This page follows a minibinder of 65 residues designed against methylated-DNA--protein-cysteine methyltransferase from Helicobacter, a DNA repair protein that takes alkyl groups from damaged DNA onto one of its own cysteines. The sequence shown may be only one domain of it. All structures and outcomes described here are computed, not measured, so whether any of these designs really binds is unknown.

Target sequence: MQGGVYTLQWDKDFLHFGIYEQNGYITRIEYNPNPLALAESQKTPLSNECANELQGYFAGELCSFNVPILPQGSAFELRVWRALCEIPYGEVKSYKDIAKAINAPRASRAVGNANHHNPLMILIPCHRVVHSNGTLGGYALGLEFKAKLLGLEQRFATKRR

The binding site combines several surfaces. Target Tyr25 lies in a strand, with Asn23 and Gly24 in the loop beside it. A second loop, Asn66 to Gln72, is largely nonpolar, with Val67, Pro68, Ile69, Leu70 and Pro71. Helices supply Leu46, Ala75, Leu78 and Cys85, along with the charged residues Glu49, Arg79, Arg82 and Glu86.

The binder is mostly helical, and its helices 1 and 2 make most of the contacts.

Starting binder sequence: MIERFLRRAARSADELSDEQLEFLLLQFRRIAAGTSDEPIRPFAARVEAEARDEFREFLRRWAAR

Predicted structure:
Amino acid sequence: MQGGVYTLQWDKDFLHFGIYEQNGYITRIEYNPNPLALAESQKTPLSNECANELQGYFAGELCSFNVPILPQGSAFELRVWRALCEIPYGEVKSYKDIAKAINAPRASRAVGNANHHNPLMILIPCHRVVHSNGTLGGYALGLEFKAKLLGLEQRFATKRR
Amino acid sequence: MIERFLRRAARSADELSDEQLEFLLLQFRRIAAGTSDEPIRPFAARVEAEARDEFREFLRRWAAR
Repeated sequence: MQGGVYTLQWDKDFLHFGIYEQNGYITRIEYNPNPLALAESQKTPLSNECANELQGYFAGELCSFNVPILPQGSAFELRVWRALCEIPYGEVKSYKDIAKAINAPRASRAVGNANHHNPLMILIPCHRVVHSNGTLGGYALGLEFKAKLLGLEQRFATKRR
Repeated sequence: MIERFLRRAARSADELSDEQLEFLLLQFRRIAAGTSDEPIRPFAARVEAEARDEFREFLRRWAAR
């Protein structure tokens, strides 16, 4: 598995991401990767492309990702993550909506678990899944981060028409 | 971009699970929506299971080239 650690800018903040590829696909994105990952950083043309797209996303300039991705996981996880990728930029779905979309309508908690195990944050938009009552639910990086991602998308979705 | 995607996917066509193929097919359809390439359009409006099975066979043929 090859990849590198990138410093990206979101407004006035700097964020650190590990972006990794395998077999020509982006397979993992890590927020605040450990110091060992920094020492072993081996940036590739593909991980550079992914970093560039993420930078565009944080700037509100990119609404969909073009880099090839192939996450690894269980059959159920892959079904969930695929359904997440169909949620349009600036929109949200409920855990129940996703469970229904994958023909497992009683599996809302399992959808939440699959979201928690998402190896490609942002590229697979698990932040776009909320409770049916509009509350945020959970997010691997905390609810403040999730709310900021949703706020970013809401802001720029109205500008794109 | 489509040829690069297909070349990459074709390398592992026999090793991909059904769910991995459906994941790649989603990406393929998005790339195809931005092109007028006739050989690619048949996958865009298909029932997903049928399109997945046809996509696997298409990738196998591509890998044999």

Each trial changes the reference, meaning the best design so far. Its replacements are carried forward only if the result is predicted to be better.

Trial 1 makes the replacements Q20K/F23L in helix 2, and they are predicted to be very harmful. In the reference, Gln20 rests on target Leu70, while Phe23 covers target Ile69, Pro71, Trp81, Arg82, Cys85 and Ile124. The model finds no reliable placement for the variant, so its new contacts cannot be read. One possible reason is that Lys20 brings a charge to nonpolar Leu70, but the trial does not separate the two replacements. The reference stays.

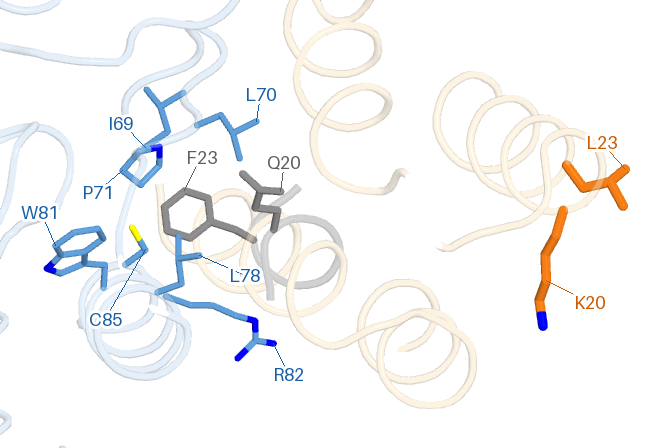
Trial 1, Q20K and F23L laid onto the earlier design's pose, near target Leu70, Pro71 and Arg82; old side chains are gray, new ones orange and target residues blue. Only one of the repeated predictions is pictured each time, with dashes for its possible hydrogen bonds; the text goes by what most predictions agree on, which may be fewer bonds.

Trial 2 tests R8T/S12T in helix 1. The pair scores above the reference and becomes the new one. Arg8 had bonded through its side chain to the backbone of target Gly24 and also touched Tyr25 and Pro68; Thr8 keeps only the packing on Gly24 and Tyr25. Ser12 had no steady contact, whereas Thr12 packs on target Tyr25 and hydrogen-bonds to it. Binder Arg11 also gains a side-chain bond to the backbone of target Asn23. The new contacts around Tyr25 and Asn23 probably outweigh what Arg8 gave up.

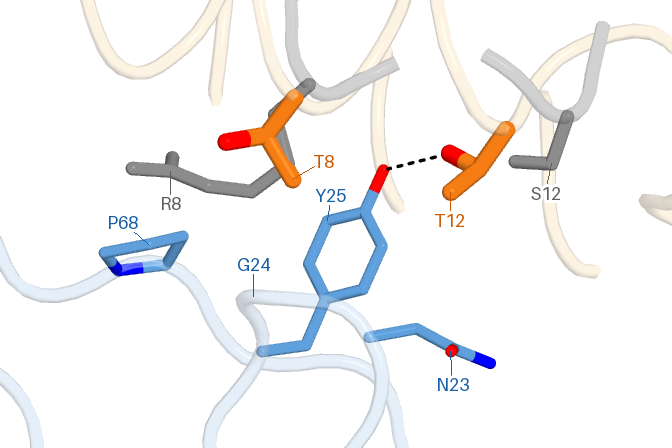
Trial 2, R8T and S12T beside target Asn23, Gly24, Tyr25 and Pro68.

Trial 3 combines L24A in helix 2 with E48L in a loop, and predicted affinity is much lower. Leu24 packs on target Tyr25 and Leu70 in the reference, and Ala24 reaches neither. Glu48 only grazes target Arg82 beforehand, and Leu48 has no steady contact. The smaller side chain at 24 probably leaves nonpolar surface uncovered, though the loss of an acid near Arg82 could also contribute. Neither replacement is kept.

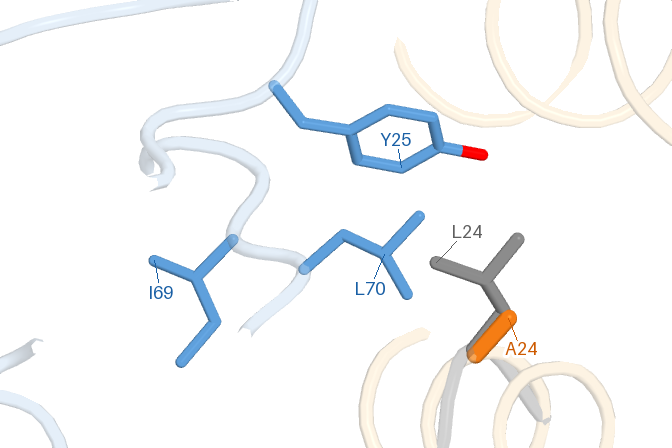
Trial 3, L24A beside target Tyr25, Ile69 and Leu70.

Trial 4 pairs F23V with R30K, both in helix 2, and is predicted to be harmless: it scores about level with the reference, which stays. Val23 merely grazes target Ile69, Pro71, Leu78 and Arg82, much less than Phe23 covered. Lys30 keeps the side-chain bond that Arg30 makes to the backbone of target Cys85, plausibly because both are long and positively charged. Elsewhere, Gln20 reaches target Leu78 and the backbone of Thr8 bonds to Tyr25, while Glu22 loses its packing on Arg82 and binder Arg29 comes near that same positive charge.

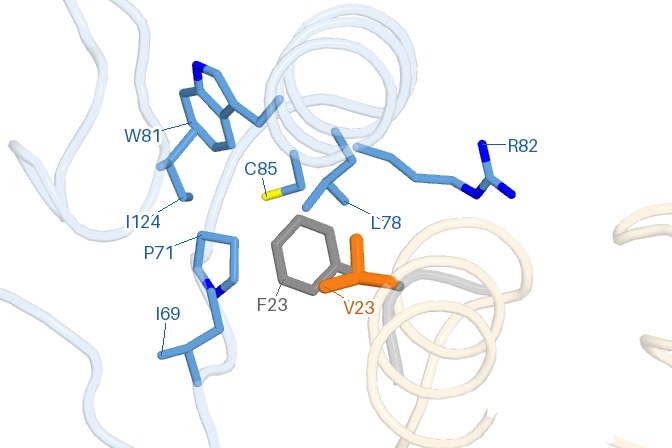
Trial 4, F23V beside target residues including Ile69, Pro71, Arg82 and Cys85.

Trial 5 brings in R11Y in helix 1 and L16Q in the loop that follows. The modelled interaction gets weaker, and the reference is unchanged. Tyr11 has no steady contact, so the side-chain bond from Arg11 to the backbone of target Asn23 is gone. Gln16 grazes Leu70, where Leu16 had lightly touched both Tyr25 and Leu70. Thr12 also loses its bond and packing on Tyr25, although the backbone of Ala9 now bonds there. Losing polar contacts at this edge may explain the drop, but the two replacements cannot be told apart.

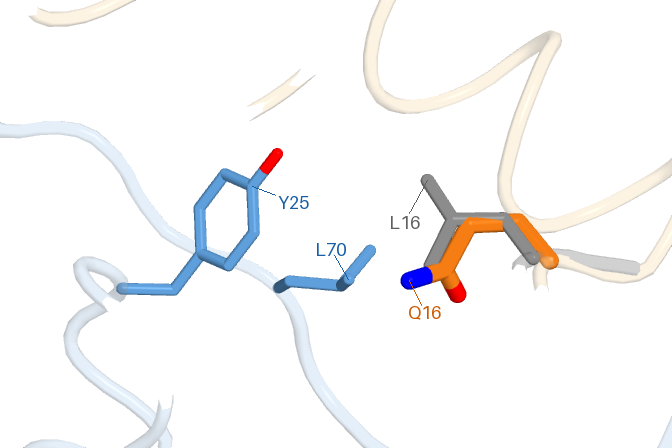
Trial 5, L16Q beside target Tyr25 and Leu70.

Trial 6 applies F23N/R30L/E48I, and the set is predicted to be very harmful. No dependable pose emerges, so only the starting contacts are known: Phe23 on its broad, mostly nonpolar patch, Arg30 bonded to the backbone of target Cys85, and Glu48 just touching Arg82. The replacements put a polar side chain on the nonpolar patch and remove two charged ones, which is a likely source of trouble, though not one that can be pinned to a single position. The reference holds.

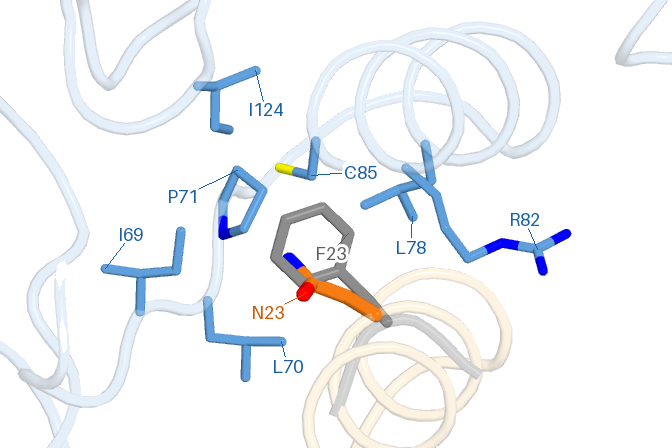
Trial 6, F23N laid onto the earlier design's pose, near target Ile69, Leu70, Pro71, Leu78, Arg82, Cys85 and Ile124.

Trial 7 introduces E22D/F23N/L26F along helix 2 and scores below the reference, which is retained. Asp22 only grazes target Arg82, where Glu22 had packed and formed a salt bridge. Asn23 keeps Arg82 but gives up the rest of Phe23's patch. Phe26 holds on to Arg82 and Glu86 and adds Cys85, while the unchanged Leu24 loses Leu70. The extra contact at 26 does not make up for the others, and polar Asn23 is again a plausible but unproven contributor.

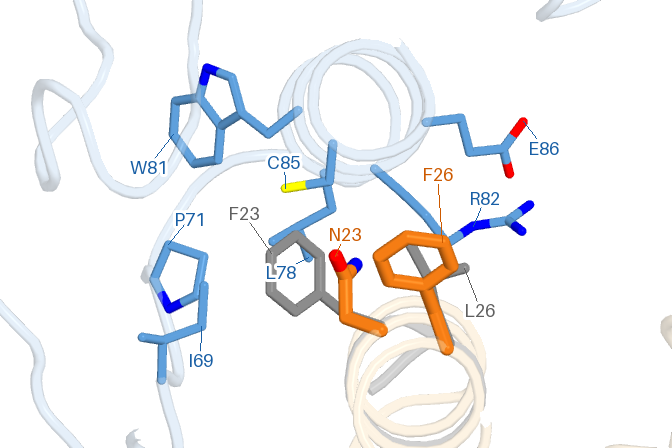
Trial 7, F23N and L26F beside target residues including Pro71, Arg82, Cys85 and Glu86.

Trial 8 joins F5V in helix 1 to R30F in helix 2, and predicted affinity falls a long way. Val5 still packs on target Pro68, as Phe5 does. Phe30 only brushes Cys85, so the bond from Arg30 to that residue's backbone is lost. Thr12 also lets go of Tyr25, while Met1 picks up Val67. Phenylalanine cannot replace the hydrogen bond of Arg30, which may be part of the reason. Both changes are dropped.

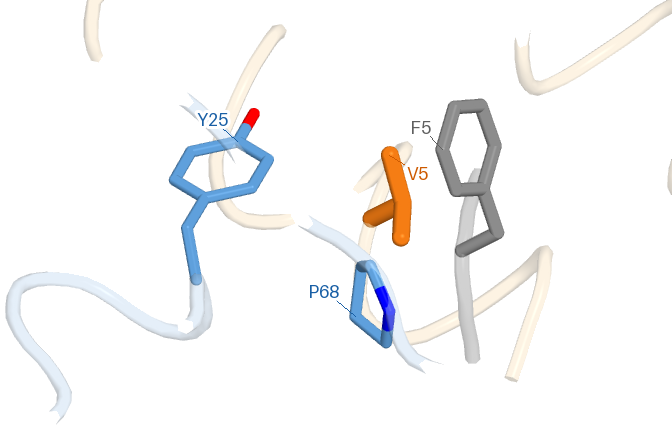
Trial 8, F5V beside target Tyr25 and Pro68.

Trial 9 makes the replacements A9S/R11V in helix 1 and E19H in helix 2; the modelled interaction gets much weaker. Ser9 gains hydrogen bonds to target Tyr25, one of them from its backbone, yet Thr12 loses its own contacts there. Val11 cannot make Arg11's bond to the backbone of Asn23. His19 still packs on Ala75 and Leu78 and also meets Arg79, but without glutamate's negative charge. The unchanged Arg30 loses its bond to Cys85 as well. The net loss of polar contacts fits the result, with no single culprit, and the reference stands.

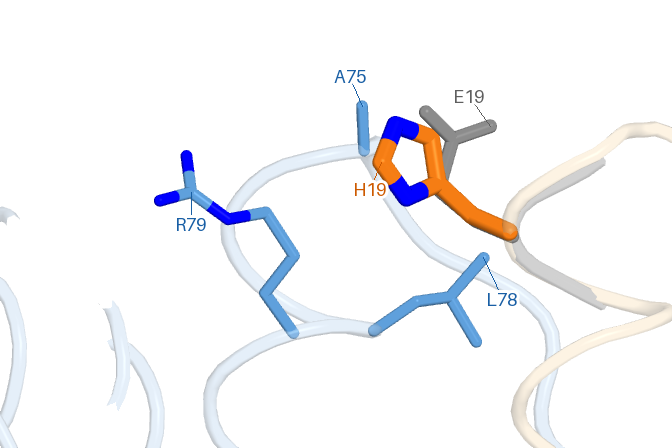
Trial 9, E19H beside target Ala75, Leu78 and Arg79.

Trial 10 sets F23L in helix 2 alongside A49P in a loop. Together they score far above the reference and replace it. Leu23 packs on target Pro71 and Arg82 only, a smaller footprint than Phe23 had. Ala49 had no steady contact, while the backbone of Pro49 hydrogen-bonds to Arg82. Glu19 now reaches Arg79 and Gln20 reaches Leu78. Leucine stays nonpolar, which suits this patch, but the contacts do not fully explain so large a gain, and the credit cannot be divided. F23L also appears in trial 1, with a different partner and an earlier reference.

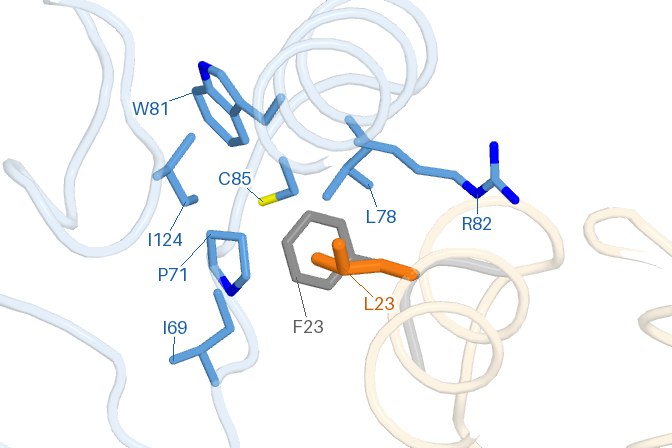
Trial 10, F23L beside target residues including Ile69, Pro71, Leu78, Arg82 and Cys85.

Trial 11 changes two neighbouring loop positions, V47I/E48P, and is predicted to be harmless, with no real difference from the reference. Neither residue has a steady target contact before or after. Glu48, which bridged to target Arg82 in the starting design, no longer does so in this reference, so there is little for the replacement to lose. The pair is not carried forward.

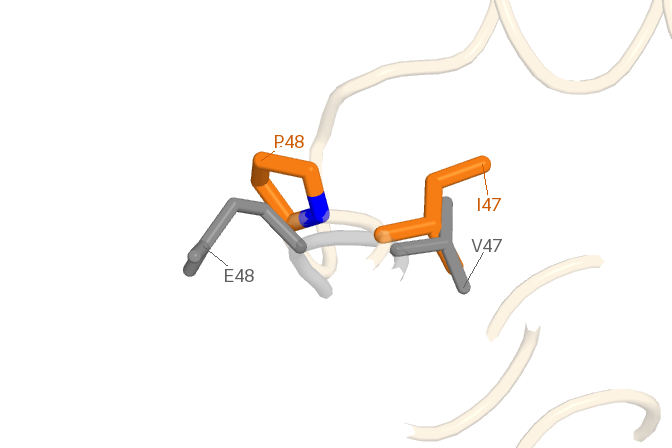
Trial 11, V47I and E48P, with no target residue close enough to be drawn.

Trial 12 tries A9H/T12V in helix 1, and the pair is predicted to be very harmful. His9 packs on target Tyr25 and hydrogen-bonds to it, where Ala9 scarcely touched it. Val12 keeps the packing on Tyr25 but not Thr12's hydrogen bond, since its side chain is purely nonpolar. Phe5 also loses Pro68, and Glu22 loses its packing on Arg82. A bulkier residue at 9 may disturb its neighbours, but the trial cannot separate that from the change at 12. The reference remains.

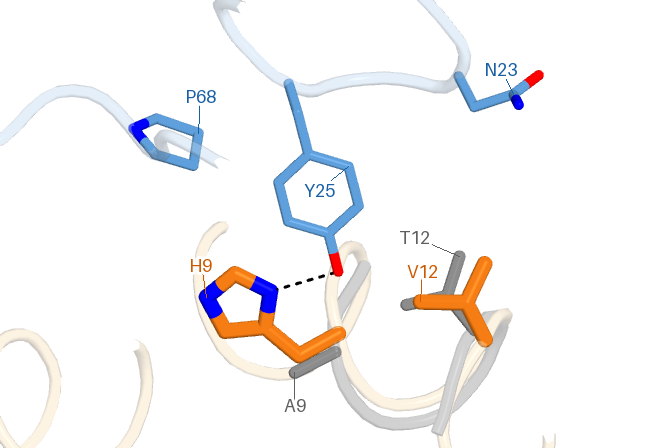
Trial 12, A9H and T12V beside target Asn23, Tyr25 and Pro68.

Trial 13 puts T8V in helix 1 together with E19Q and Q27A in helix 2. Predicted affinity is much lower. Val8 packs on target Gly24 and Tyr25 just as Thr8 does. Gln19 stays on Ala75 and Leu78 but loses Arg79. Ala27 has no steady contact, so the side-chain bond from Gln27 to the backbone of Ile69 disappears. Arg4 gains packing on Pro68. The lost bond at 27 and the lost negative charge at 19 are both reasonable suspects. None of the three is kept.

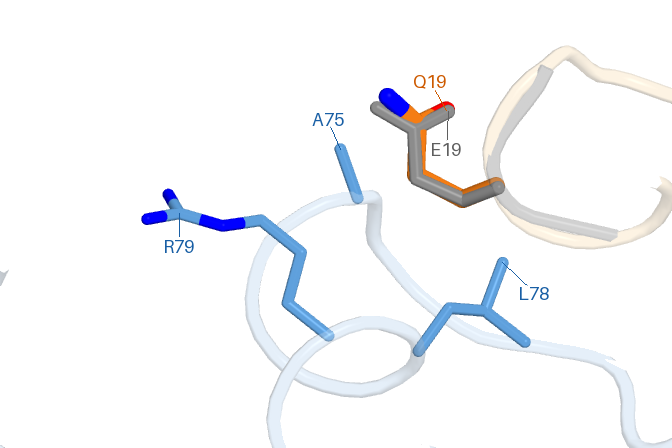
Trial 13, E19Q beside target Ala75, Leu78 and Arg79.

Trial 14 tests R4I/E19Q, one replacement in each of helices 1 and 2, and scores below the reference. Arg4 forms a salt bridge with target Glu49, and uncharged Ile4 finds no steady contact. Gln19 again keeps Ala75 and Leu78 without Arg79. Both replacements remove a charge that sits near its opposite on the target, which probably accounts for the loss, though not in known shares. The reference is unchanged.

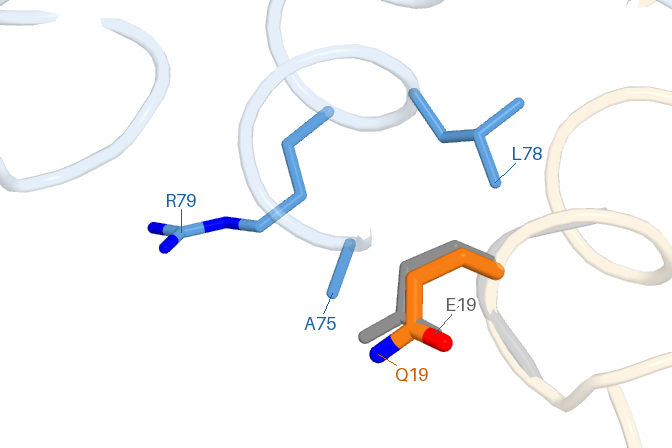
Trial 14, E19Q in its second appearance, beside target Ala75, Leu78 and Arg79.

Trial 15 brings F5V and L26F together, and the modelled interaction gets much weaker. At the two positions themselves little seems to change: Val5 still packs on target Pro68, and Phe26 on Cys85 and Glu86. The differences lie elsewhere. Thr12 loses Tyr25, Glu22 loses its packing on Arg82, and Arg29 moves near Arg82's like charge, while the backbone of Ala9 gains a bond to Tyr25. A change in side-chain size may shift the helices slightly, but the direct contacts do not explain the size of the drop. Both are discarded.

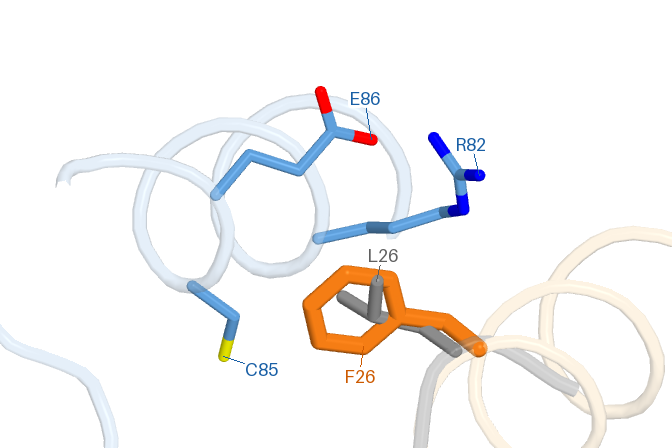
Trial 15, L26F beside target Arg82, Cys85 and Glu86.

Trial 16 places E19Y/L24R in helix 2, and the two are predicted to be very harmful. The model gives no trustworthy pose, so the new contacts are unknown. In the reference, Glu19 packs on target Ala75, Leu78 and Arg79, and Leu24 on Tyr25 and Leu70. Arg24 would bring a charge to that nonpolar contact, and Tyr19 lacks the negative charge near Arg79; either could matter. The reference stays in place.

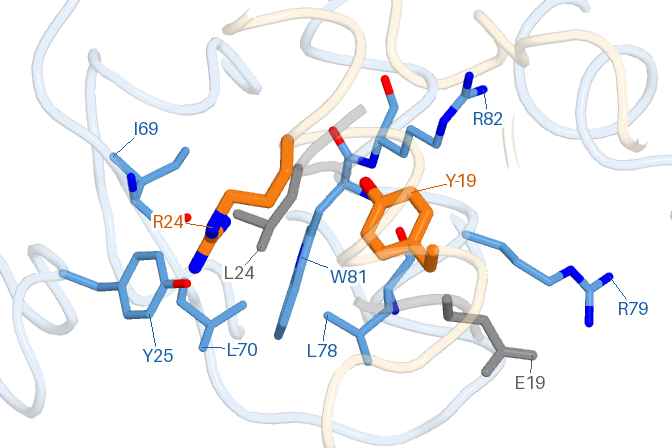
Trial 16, E19Y and L24R laid onto the earlier design's pose, near target residues including Tyr25, Leu70, Leu78 and Arg79.

Trial 17 combines E15R in helix 1, I31L in helix 2 and P42G in helix 3. It is predicted to be helpful, and the three replacements enter the reference. Arg15 grazes target Asn23, where Glu15 had no steady contact. Leu31 packs on Asn66, which Ile31 barely met. Position 42 touches nothing on the target in either form. The firmer packing at 31 may help, but the gain belongs to the set.

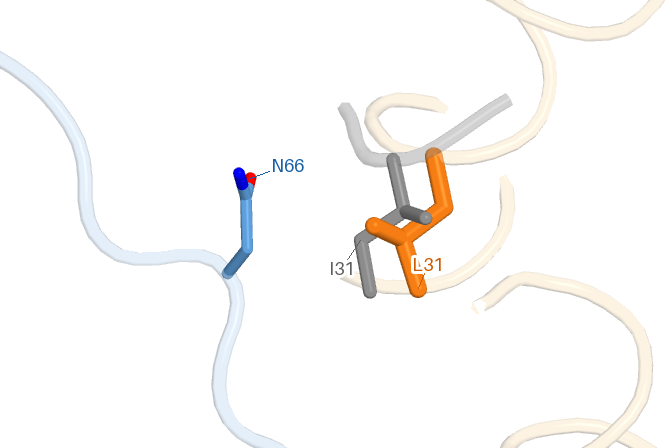
Trial 17, I31L beside target Asn66.

Trial 18 makes the replacements L24E/L31A in helix 2, and predicted affinity is lower. Glu24 still packs on target Tyr25 and Leu70, but it sets a charge against a largely nonpolar contact. Ala31 is too short to hold Asn66. Gln20 gains a side-chain bond to the backbone of Pro71, which does not offset the rest. Either replacement could be responsible, and the reference is kept.

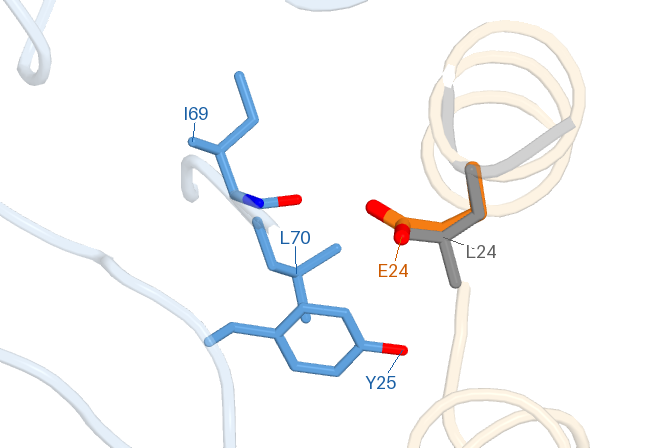
Trial 18, L24E beside target Tyr25, Ile69 and Leu70.

The overall best is therefore the design from trial 17, which is predicted to bind far better than the starting one. It carries R8T, S12T, E15R, F23L, I31L, P42G and A49P.

Final binder sequence: MIERFLRTAARTADRLSDEQLELLLLQFRRLAAGTSDEPIRGFAARVEPEARDEFREFLRRWAAR

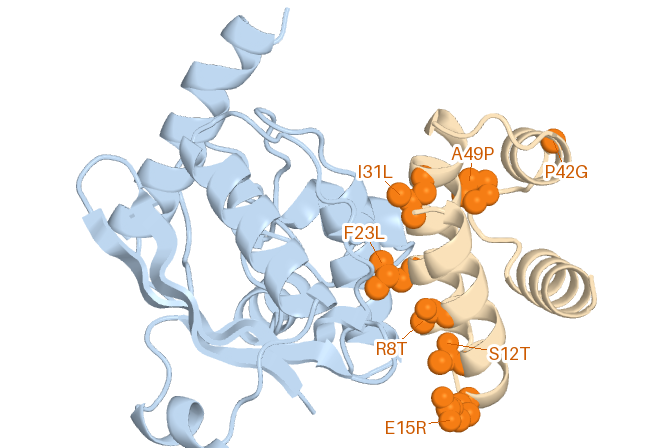
The whole final complex, with the target pale blue, the binder pale orange and the side chains that differ from the start shown as orange spheres.

What the predictions favor for this target is a nonpolar core with polar and charged contacts around it. Because the replacements always come in groups, these lessons are tendencies, not proofs.

In the core, position 24 favors leucine against target Tyr25 and Leu70: alanine, arginine and glutamate all appear in losing trials. Position 23 also favors a nonpolar side chain. Leucine is in the final design and valine does about as well as phenylalanine, while asparagine loses in both its trials. Leucine at 31 suits Asn66, and phenylalanine at 5 is best left on Pro68.

Around the core, Thr12 offers Tyr25 both packing and a hydrogen bond. Arg11 and Gln27 reach the backbones of Asn23 and Ile69, and the trials that remove those bonds all lose. Position 30 favors a long, positively charged side chain that can bond to the backbone of Cys85; lysine seems to serve as well as arginine, whereas leucine and phenylalanine appear only in large losses. Charges should meet their opposites, with Arg4 facing Glu49 and Glu19 near Arg79; glutamine, histidine and tyrosine at 19 all come with losses. Proline at 49 arrives with a large gain, shared with F23L.

The things to avoid are polar or charged side chains in the nonpolar core, trimming leucines that touch the target, and giving up side-chain bonds to its backbone. A new contact with Tyr25 from position 9 is no substitute for the one Thr12 makes. Positions 47 and 48, which lie clear of the target in the later designs, appear free to vary.